# Designing a minibinder against a PF12512 family protein

The target is a PF12512 family protein from Burkholderiaceae.

Target sequence: MPDISIEQLEAAINIWRNRKPSPEGSDQAPALCAEARALADVYGTMIFKRLVTVDTATFNEVQTAAYAAATPERYA

Starting binder: PASLIALLSSSGDDSLDIFGAWAAEKFQERVKKKGGKVSKKSLRKFYESVKRKLKKAIKNGDEKAVEEILEEVRALINGGDEKAIERFINN

Predicted complex (target, then binder):
């Protein structure tokens, strides 16, 4: 399984945030959609551990599917 | 070791939006696991405070301040104490 960079992970998270954005003007903290949240769990861990890359073999099924579906060339 | 400023700046303001939203969700999860509740307004204030403090420290190039803010956020998430975030929010 290939390593990905934190930049690639952020790009995937931002793709999901744009597809399923949190409502603006709410009194509530912005909610991450399920796909963004699953990938953000990886992202948050990388920040605390100062990791610049992560091995996608460590992803659970939701993270794997969310990352795969976040490529610019992927169509439903 | 990788710079925290570099890691948190890789997508500009989007990096802080992601981290702040994630931190708020993890804090809420911890509070819920301990049988507590945190208001939606307190979670929003926590989210905004995380972003504000990190953005300021990053703008100043203050790597130590970023590290200290992250350690404080980690402690808050692990503790799951709604009252503890009031001091973070108000400072």
């Amino acid at each position: 399984m290939p390593d990905i960079s934190i930049e690639q992970l952020e790009a995937a998270i931002n793709i999901w945030r744009n597809r399923k954005p949190s409502p603006e003007g709410s009194d509530q903290a912005p909610a991450l959609c399920a796909e963004a949240r699953a990938l953000a769990d990886v992202y948050g861990t990388m920040i605390f551990k100062r990791l610049v890359t992560v091995d996608t073999a460590t992803f659970n099924e939701v993270q794997t599917a969310a990352y795969a579906a976040a490529t610019p060339e992927r169509y439903a | 070791p990788a710079s925290l400023i570099a890691l948190l700046s890789s997508s500009g303001d989007d990096s802080l939006d992601i981290f702040g939203a994630w931190a708020a969700e993890k804090f809420q999860e911890r509070v819920k696991k301990k049988g507590g509740k945190v208001s939606k307004k307190s979670l929003r204030k926590f989210y905004e405070s995380v972003k504000r403090k990190l953005k300021k420290a990053i703008k100043n190039g203050d790597e130590k301040a970023v590290e200290e803010i992250l350690e404080e956020v980690r402690a808050l998430i692990n503790g799951g104490d709604e009252k503890a975030i009031e001091r973070f929010i108000n400072n």

All structures and binding effects here are computed, not measured.

## 1. S10Q, D14N, A21I, E29D

Problem: Take the starting binder as the reference. Are these mutations a good or bad idea for binding?

Solution: A good idea; predicted affinity rises. In binder helix 2, Ala21 reached only the target's loop residue Leu32, whereas Ile21 also covers Pro30 and Ala31. Binder Asp29 gains a salt bridge with target Arg37. These gains plausibly outweigh the polar bonds lost at binder positions 10 and 14. This variant becomes the reference.

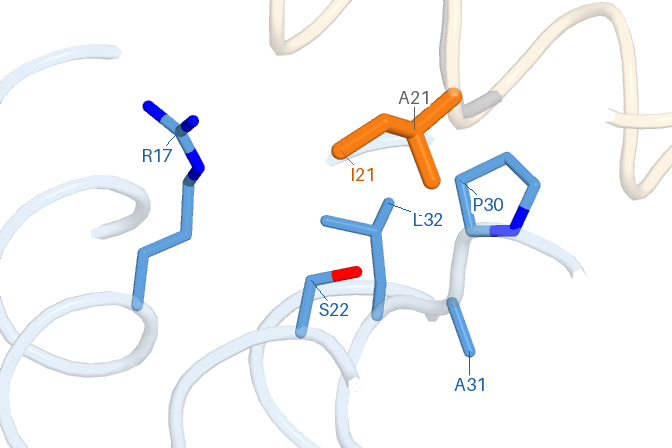
A21I near target Pro30, Ala31 and Leu32, with the old side chain gray, the new one orange and target residues blue. In every panel, a dashed line is a polar contact in that particular model; the text follows the consensus of the predictions, so the two can differ.

## 2. A2D, L8V, Q10H, I18D

Problem: What consequence do these mutations have for binding?

Solution: Predicted binding becomes much weaker. Ile18, in binder helix 2, lay against target Glu10, Ile13, Arg17 and Tyr43. Aspartate pairs with Arg17 but leaves Ile13 and brings negative charge near Glu10, probably a poor trade for hydrophobic packing.

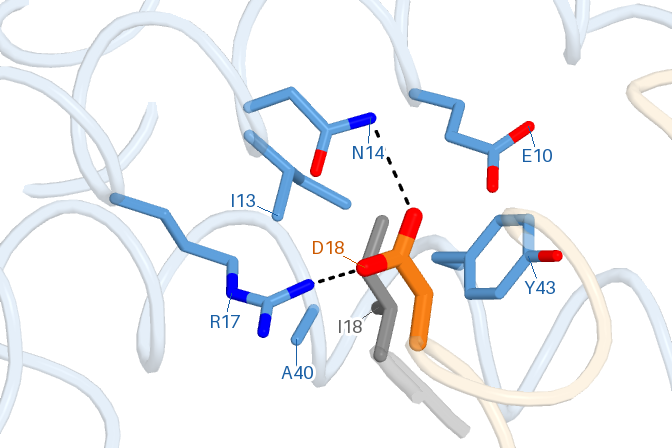
I18D among target Glu10, Ile13, Arg17 and Tyr43.

## 3. I18F, W22K, E25A, E67S

Problem: Do these mutations make a better binder?

Solution: No, a far worse one, by prediction. Binder Trp22 spanned target Ala40, Asp41, Gly44 and Phe48, hydrogen-bonding to Asp41 and the Ala40 backbone. Lysine, lacking that broad ring, touches only Ala40. Binder positions 25 and 67 also lose salt bridges, so blame may be shared.

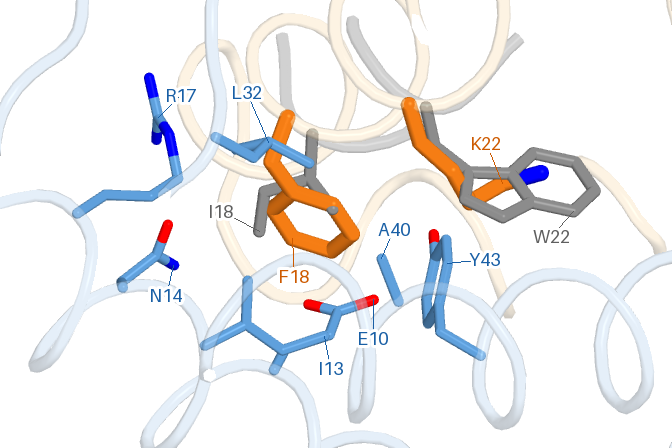
I18F and W22K near target Ile13, Arg17, Ala40 and Tyr43.

## 4. W22A, E25M, R44K, R74Q

Problem: Say whether these mutations hurt or help binding.

Solution: They hurt badly in the prediction. Of the tryptophan's contacts, binder Ala22 keeps only target Ala40. Binder Met25 can neither pair with target Arg37 nor match glutamate's hydrogen bond to the Leu32 backbone. Both losses probably matter.

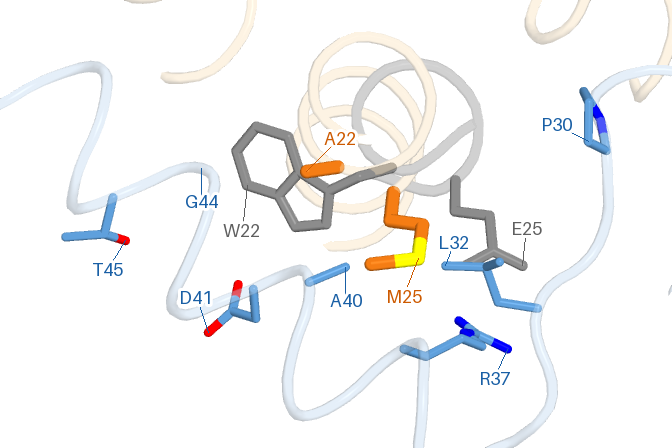
W22A and E25M facing target Leu32, Arg37, Ala40 and Asp41.

## 5. A2R, L8I, N14S, I18A

Problem: This variant and the reference bind about equally. True or false?

Solution: False; the variant is predicted to bind worse. Binder Ala18 retains only target Arg17, apparently too short to reach Ile13 and Tyr43. New bonds from binder Arg2 to target Glu7, and from binder Ser14 to target Asn14 and Arg17, do not compensate.

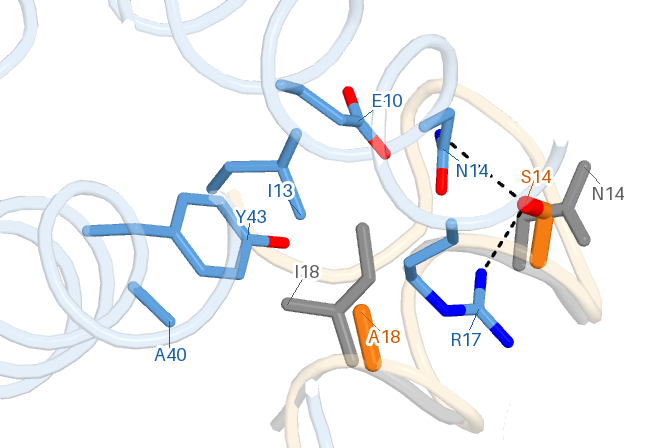
I18A and N14S beside target Ile13, Asn14 and Arg17.

## 6. A2L, L4K, I18V, I21G

Problem: Good idea or bad idea for binding?

Solution: Bad idea; predicted binding drops sharply. Binder Gly21 all but abandons the target's Pro30–Leu32 stretch, and glycine tends to destabilize helices. Binder Lys4 puts positive charge beside target Arg50, while Val18 keeps most of isoleucine's contacts. Lost packing and repulsion may both contribute.

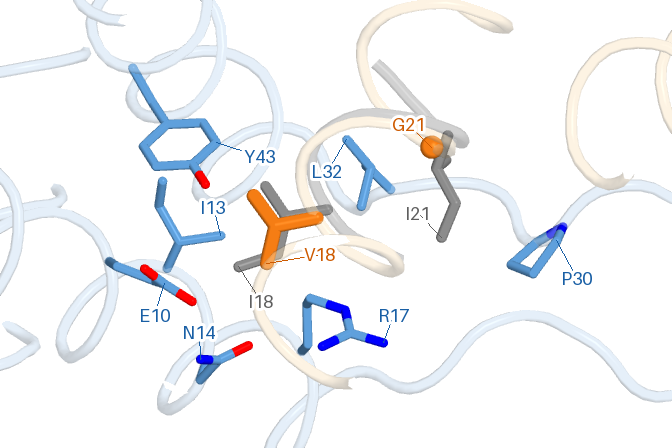
I18V and I21G near target Ile13, Tyr43, Pro30 and Leu32.

## 7. L8I, F19Y, W22A, L43I

Problem: How do these mutations affect binding?

Solution: Modelled binding becomes far weaker. Binder Ala22 loses the tryptophan's packing and hydrogen bonds. Binder Phe19 rested on target Ile47 and Phe48, but tyrosine, with its polar hydroxyl, only grazes Tyr43 and Ile47. Helix 2 thus loses much of its hydrophobic grip, the likely cause.

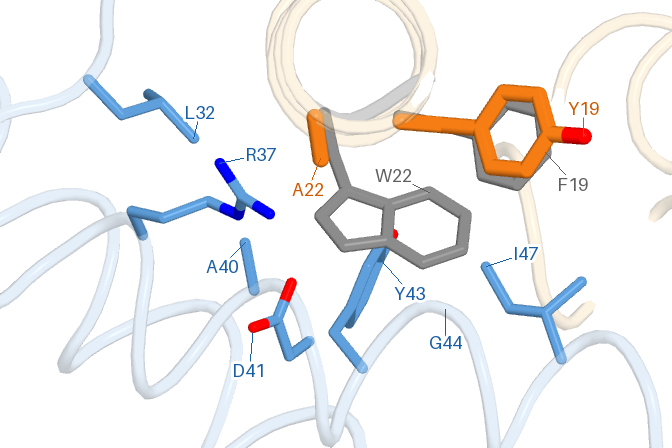
W22A and F19Y facing target Ala40, Asp41, Tyr43 and Ile47.

## 8. Q10L, D17H, I18R, D29N

Problem: Is this variant a better binder?

Solution: No, it is predicted to be much worse. Its placement on the target is too uncertain to read contacts. Plausibly, it suffers from removing the acids that paired with target Arg17 and Arg37 while putting a positive charge at binder position 18, next to Arg17.

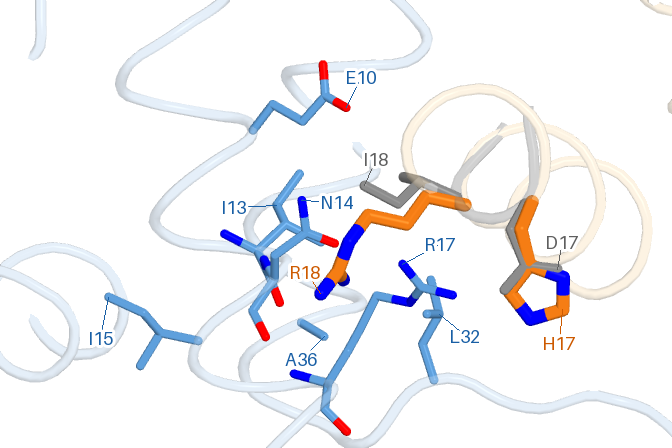
I18R and D17H, laid onto the reference's pose, near target Ile13, Asn14 and Arg17.

## 9. P1S, E25Q, K26V, K40Q

Problem: Do these mutations hurt or help?

Solution: They help predicted binding. Binder Val26 removes a positive charge near target Arg37. Binder Gln25 gives up its salt bridge with Arg37 but keeps the hydrogen bond to the Leu32 backbone. In binder helix 3, Gln40 bonds to the backbone of target Ala29. Relieved repulsion may contribute, though no mutation is isolated. This variant becomes the reference.

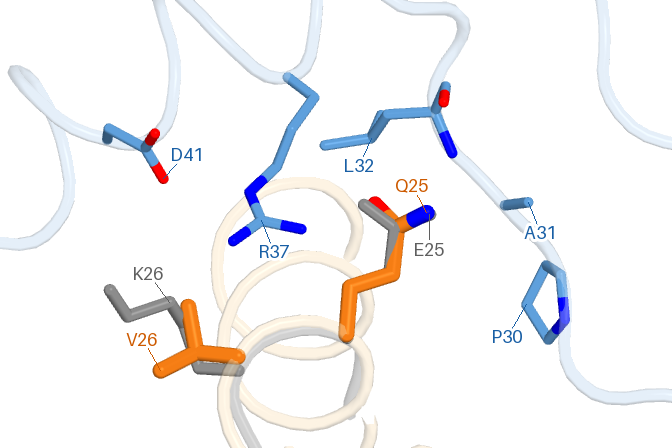
E25Q and K26V near target Ala31, Leu32 and Arg37.

## 10. L4I, Q10E, L43F, Y47M

Problem: This variant binds about as well as the reference. True or false?

Solution: False; its computed binding is worse. Binder Glu10 loses glutamine's contact with target Glu7, perhaps because the acids repel, and the salt bridge from binder Asp17 to target Arg17 disappears. The other mutated residues keep their partners, with binder Ile4 adding target Ile47.

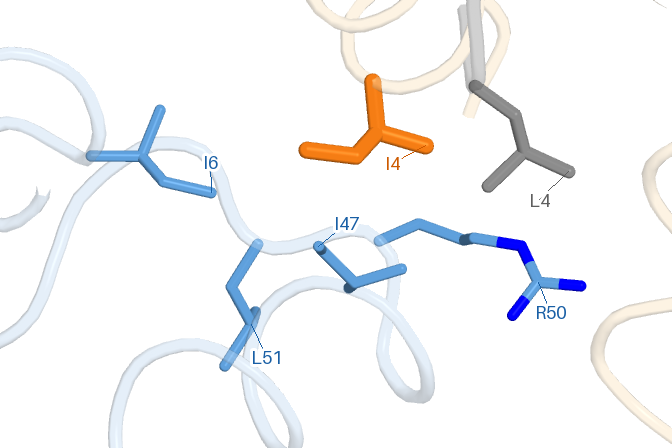
L4I beside target Ile47 and Arg50.

## 11. I18A, L43I, L70N, R74F

Problem: Are these mutations a good idea?

Solution: A bad idea; expected binding drops. Binder Ala18 again reaches only target Arg17. In binder helix 4, polar Asn70 largely gives up leucine's hold on target Ile47 and Phe48. Binder Phe74 spreads over that patch, but Phe19 and Trp22 lose contact with target Phe48, suggesting no net gain there.

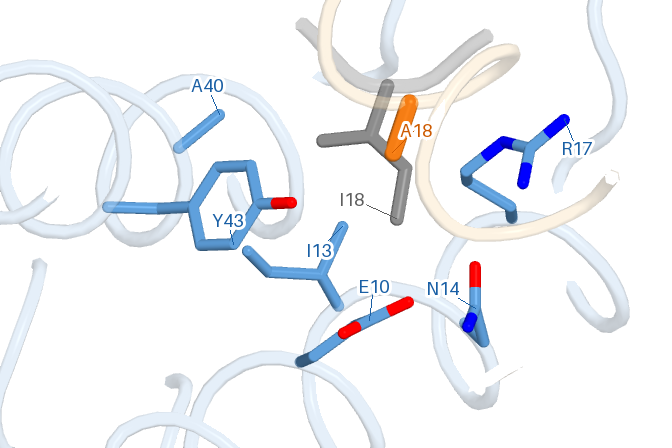
I18A facing target Ile13, Arg17 and Tyr43.

## 12. L4F, Q25R, D29G, Q40L

Problem: What happens to binding?

Solution: It becomes weaker in the model. Binder Gly29 cannot form the salt bridge with target Arg37. Binder Arg25 trades the hydrogen bond to the target's Leu32 backbone for bonds to Ala29 and Pro30. Losing an acid and adding a base probably suits the Arg37 neighborhood poorly.

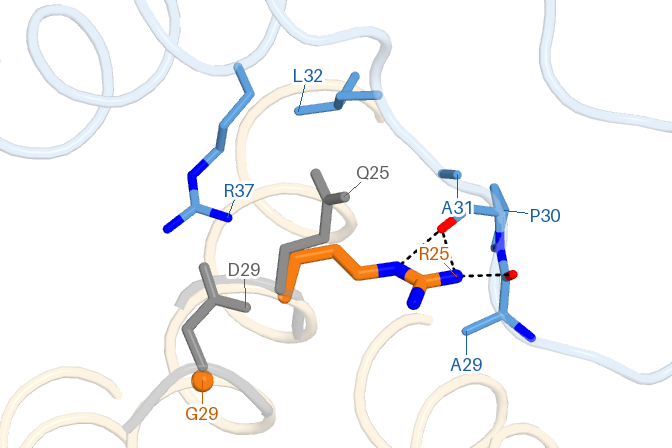
Q25R and D29G near target Ala29, Pro30, Leu32 and Arg37.

## 13. L8F, I21Q, Q40E, R44V

Problem: Do these mutations improve the binder?

Solution: No, they make a worse one, by prediction. Polar Gln21 on the binder loses target Ala31, and nearby Gln25 packs less well. In binder helix 3, short Val44 misses target Ser26 and Asp27, which arginine reached. Thinner coverage of this target loop may explain the decline.

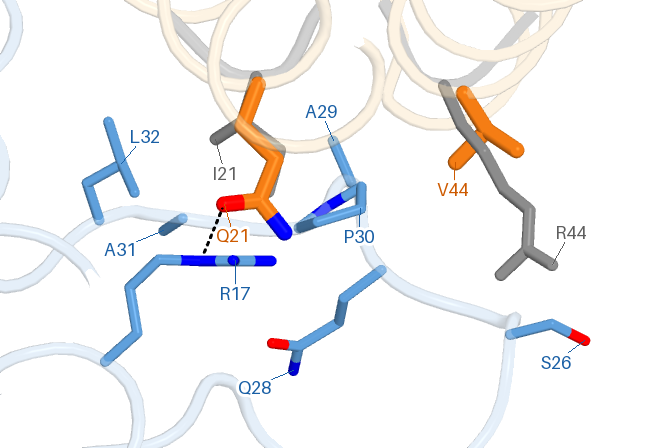
R44V and I21Q along target Ser26, Gln28, Pro30 and Ala31.

## 14. L7A, L8I, L43H, Y47W

Problem: Say whether these mutations help or hurt.

Solution: They hurt predicted binding. In binder helix 1, Leu7 lay against target Ile6, Arg50 and Val52, and Leu8 against Ile47. Alanine barely reaches the target and Ile8 makes no lasting contact, so this helix probably loses its anchorage. Binder His43 and Trp47 keep the old contacts.

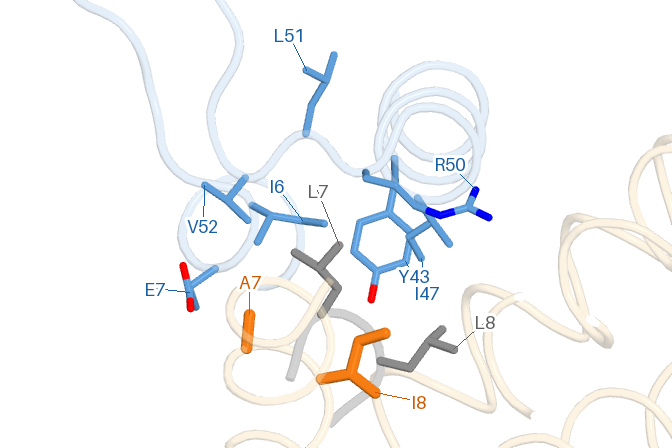
L7A and L8I facing target Ile6, Ile47, Arg50 and Val52.

## 15. A2S, L4D, N14L, D29E

Problem: This variant and the reference bind about equally. True or false?

Solution: True, as predicted. Binder Asp4 gains a salt bridge with target Arg50 while binder Glu67 loses its own, possibly an even exchange. Binder Glu29 still pairs with target Arg37, and positions 2 and 14 remain peripheral. The reference stays.

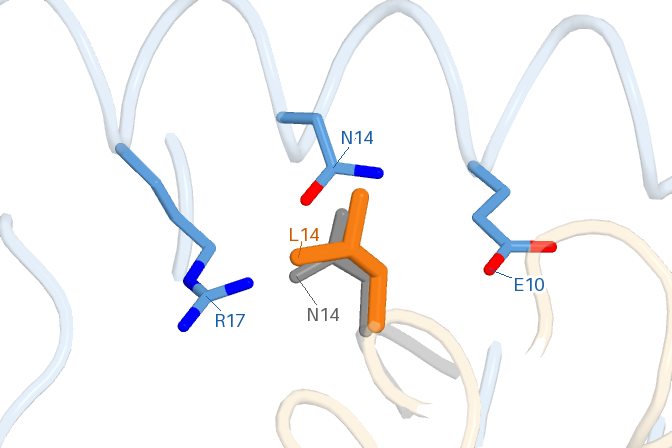
N14L near target Glu10, Asn14 and Arg17.

## 16. Q10S, S11A, G35N, Q40K

Problem: Good idea or bad idea?

Solution: Neither, really; predicted binding holds steady. Binder Ser10 and the Ala11 backbone hydrogen-bond to target Glu10. Binder Lys40 loses the bond to the target's Ala29 backbone but lies along Asp27–Ala29, suggesting that glutamine is not essential here. The reference stays.

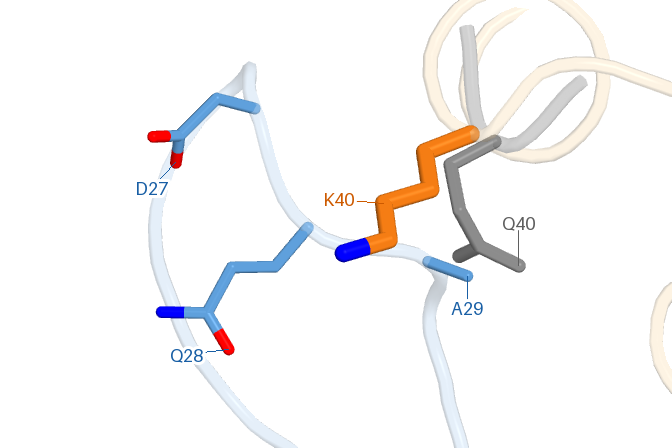
Q40K beside target Asp27, Gln28 and Ala29.

## 17. A2D, I18Y, V26Q, E67W

Problem: What consequence do these mutations have for binding?

Solution: Predicted binding becomes much weaker. Binder Trp67 loses the salt bridge with target Arg50. Yet binder Tyr18 keeps isoleucine's partners and bonds to target Asn14, and binder Gln26 bonds to target Asp41. The contacts do not explain so large a fall; the ring at 18 may fit poorly.

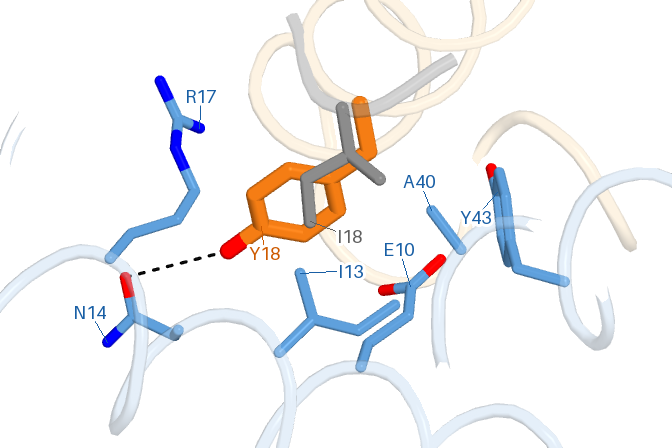
I18Y among target Ile13, Asn14, Arg17 and Tyr43.

## The resulting design

The best design is variant 9, which carries S10Q, D14N, A21I and E29D along with P1S, E25Q, K26V and K40Q. It is predicted to bind far better than the starting binder, with a confidently modelled interface.

Final sequence: SASLIALLSQSGDNSLDIFGIWAAQVFQDRVKKKGGKVSQKSLRKFYESVKRKLKKAIKNGDEKAVEEILEEVRALINGGDEKAIERFINN

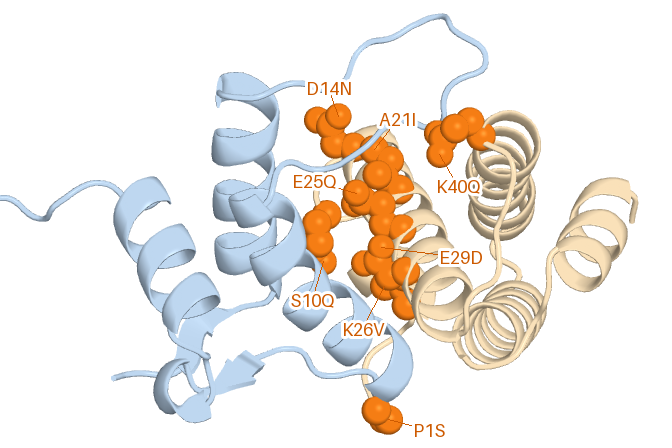
The final complex, with the target pale blue, the binder pale orange and changed side chains as orange spheres.

## What this target wants

Mutations came in groups, so individual preferences are inferences. The predictions favor a hydrophobic face on binder helix 2: Ile18 against target Ile13 and Tyr43, Phe19 against Ile47 and Phe48, Ile21 against Pro30–Leu32, and Trp22 across Ala40, Asp41, Gly44 and Phe48. Every variant replacing Ile18 or Trp22 is predicted to bind worse. Binder Leu7, Leu8 and Leu70 extend this nonpolar surface.

Around it, the predictions favor acids at binder positions 17 and 29, facing target Arg17 and Arg37, and an acid within reach of Arg50. They also favor binder Gln25 bonding to the target's Leu32 backbone, a neutral residue at 26, and a long side chain such as Arg44 along the target's Ser26–Ala29 loop.

They disfavor shrinking the hydrophobic anchors or making them polar, placing a ring at binder position 18, and bringing like charges near target Glu7, Glu10, Arg37 or Arg50.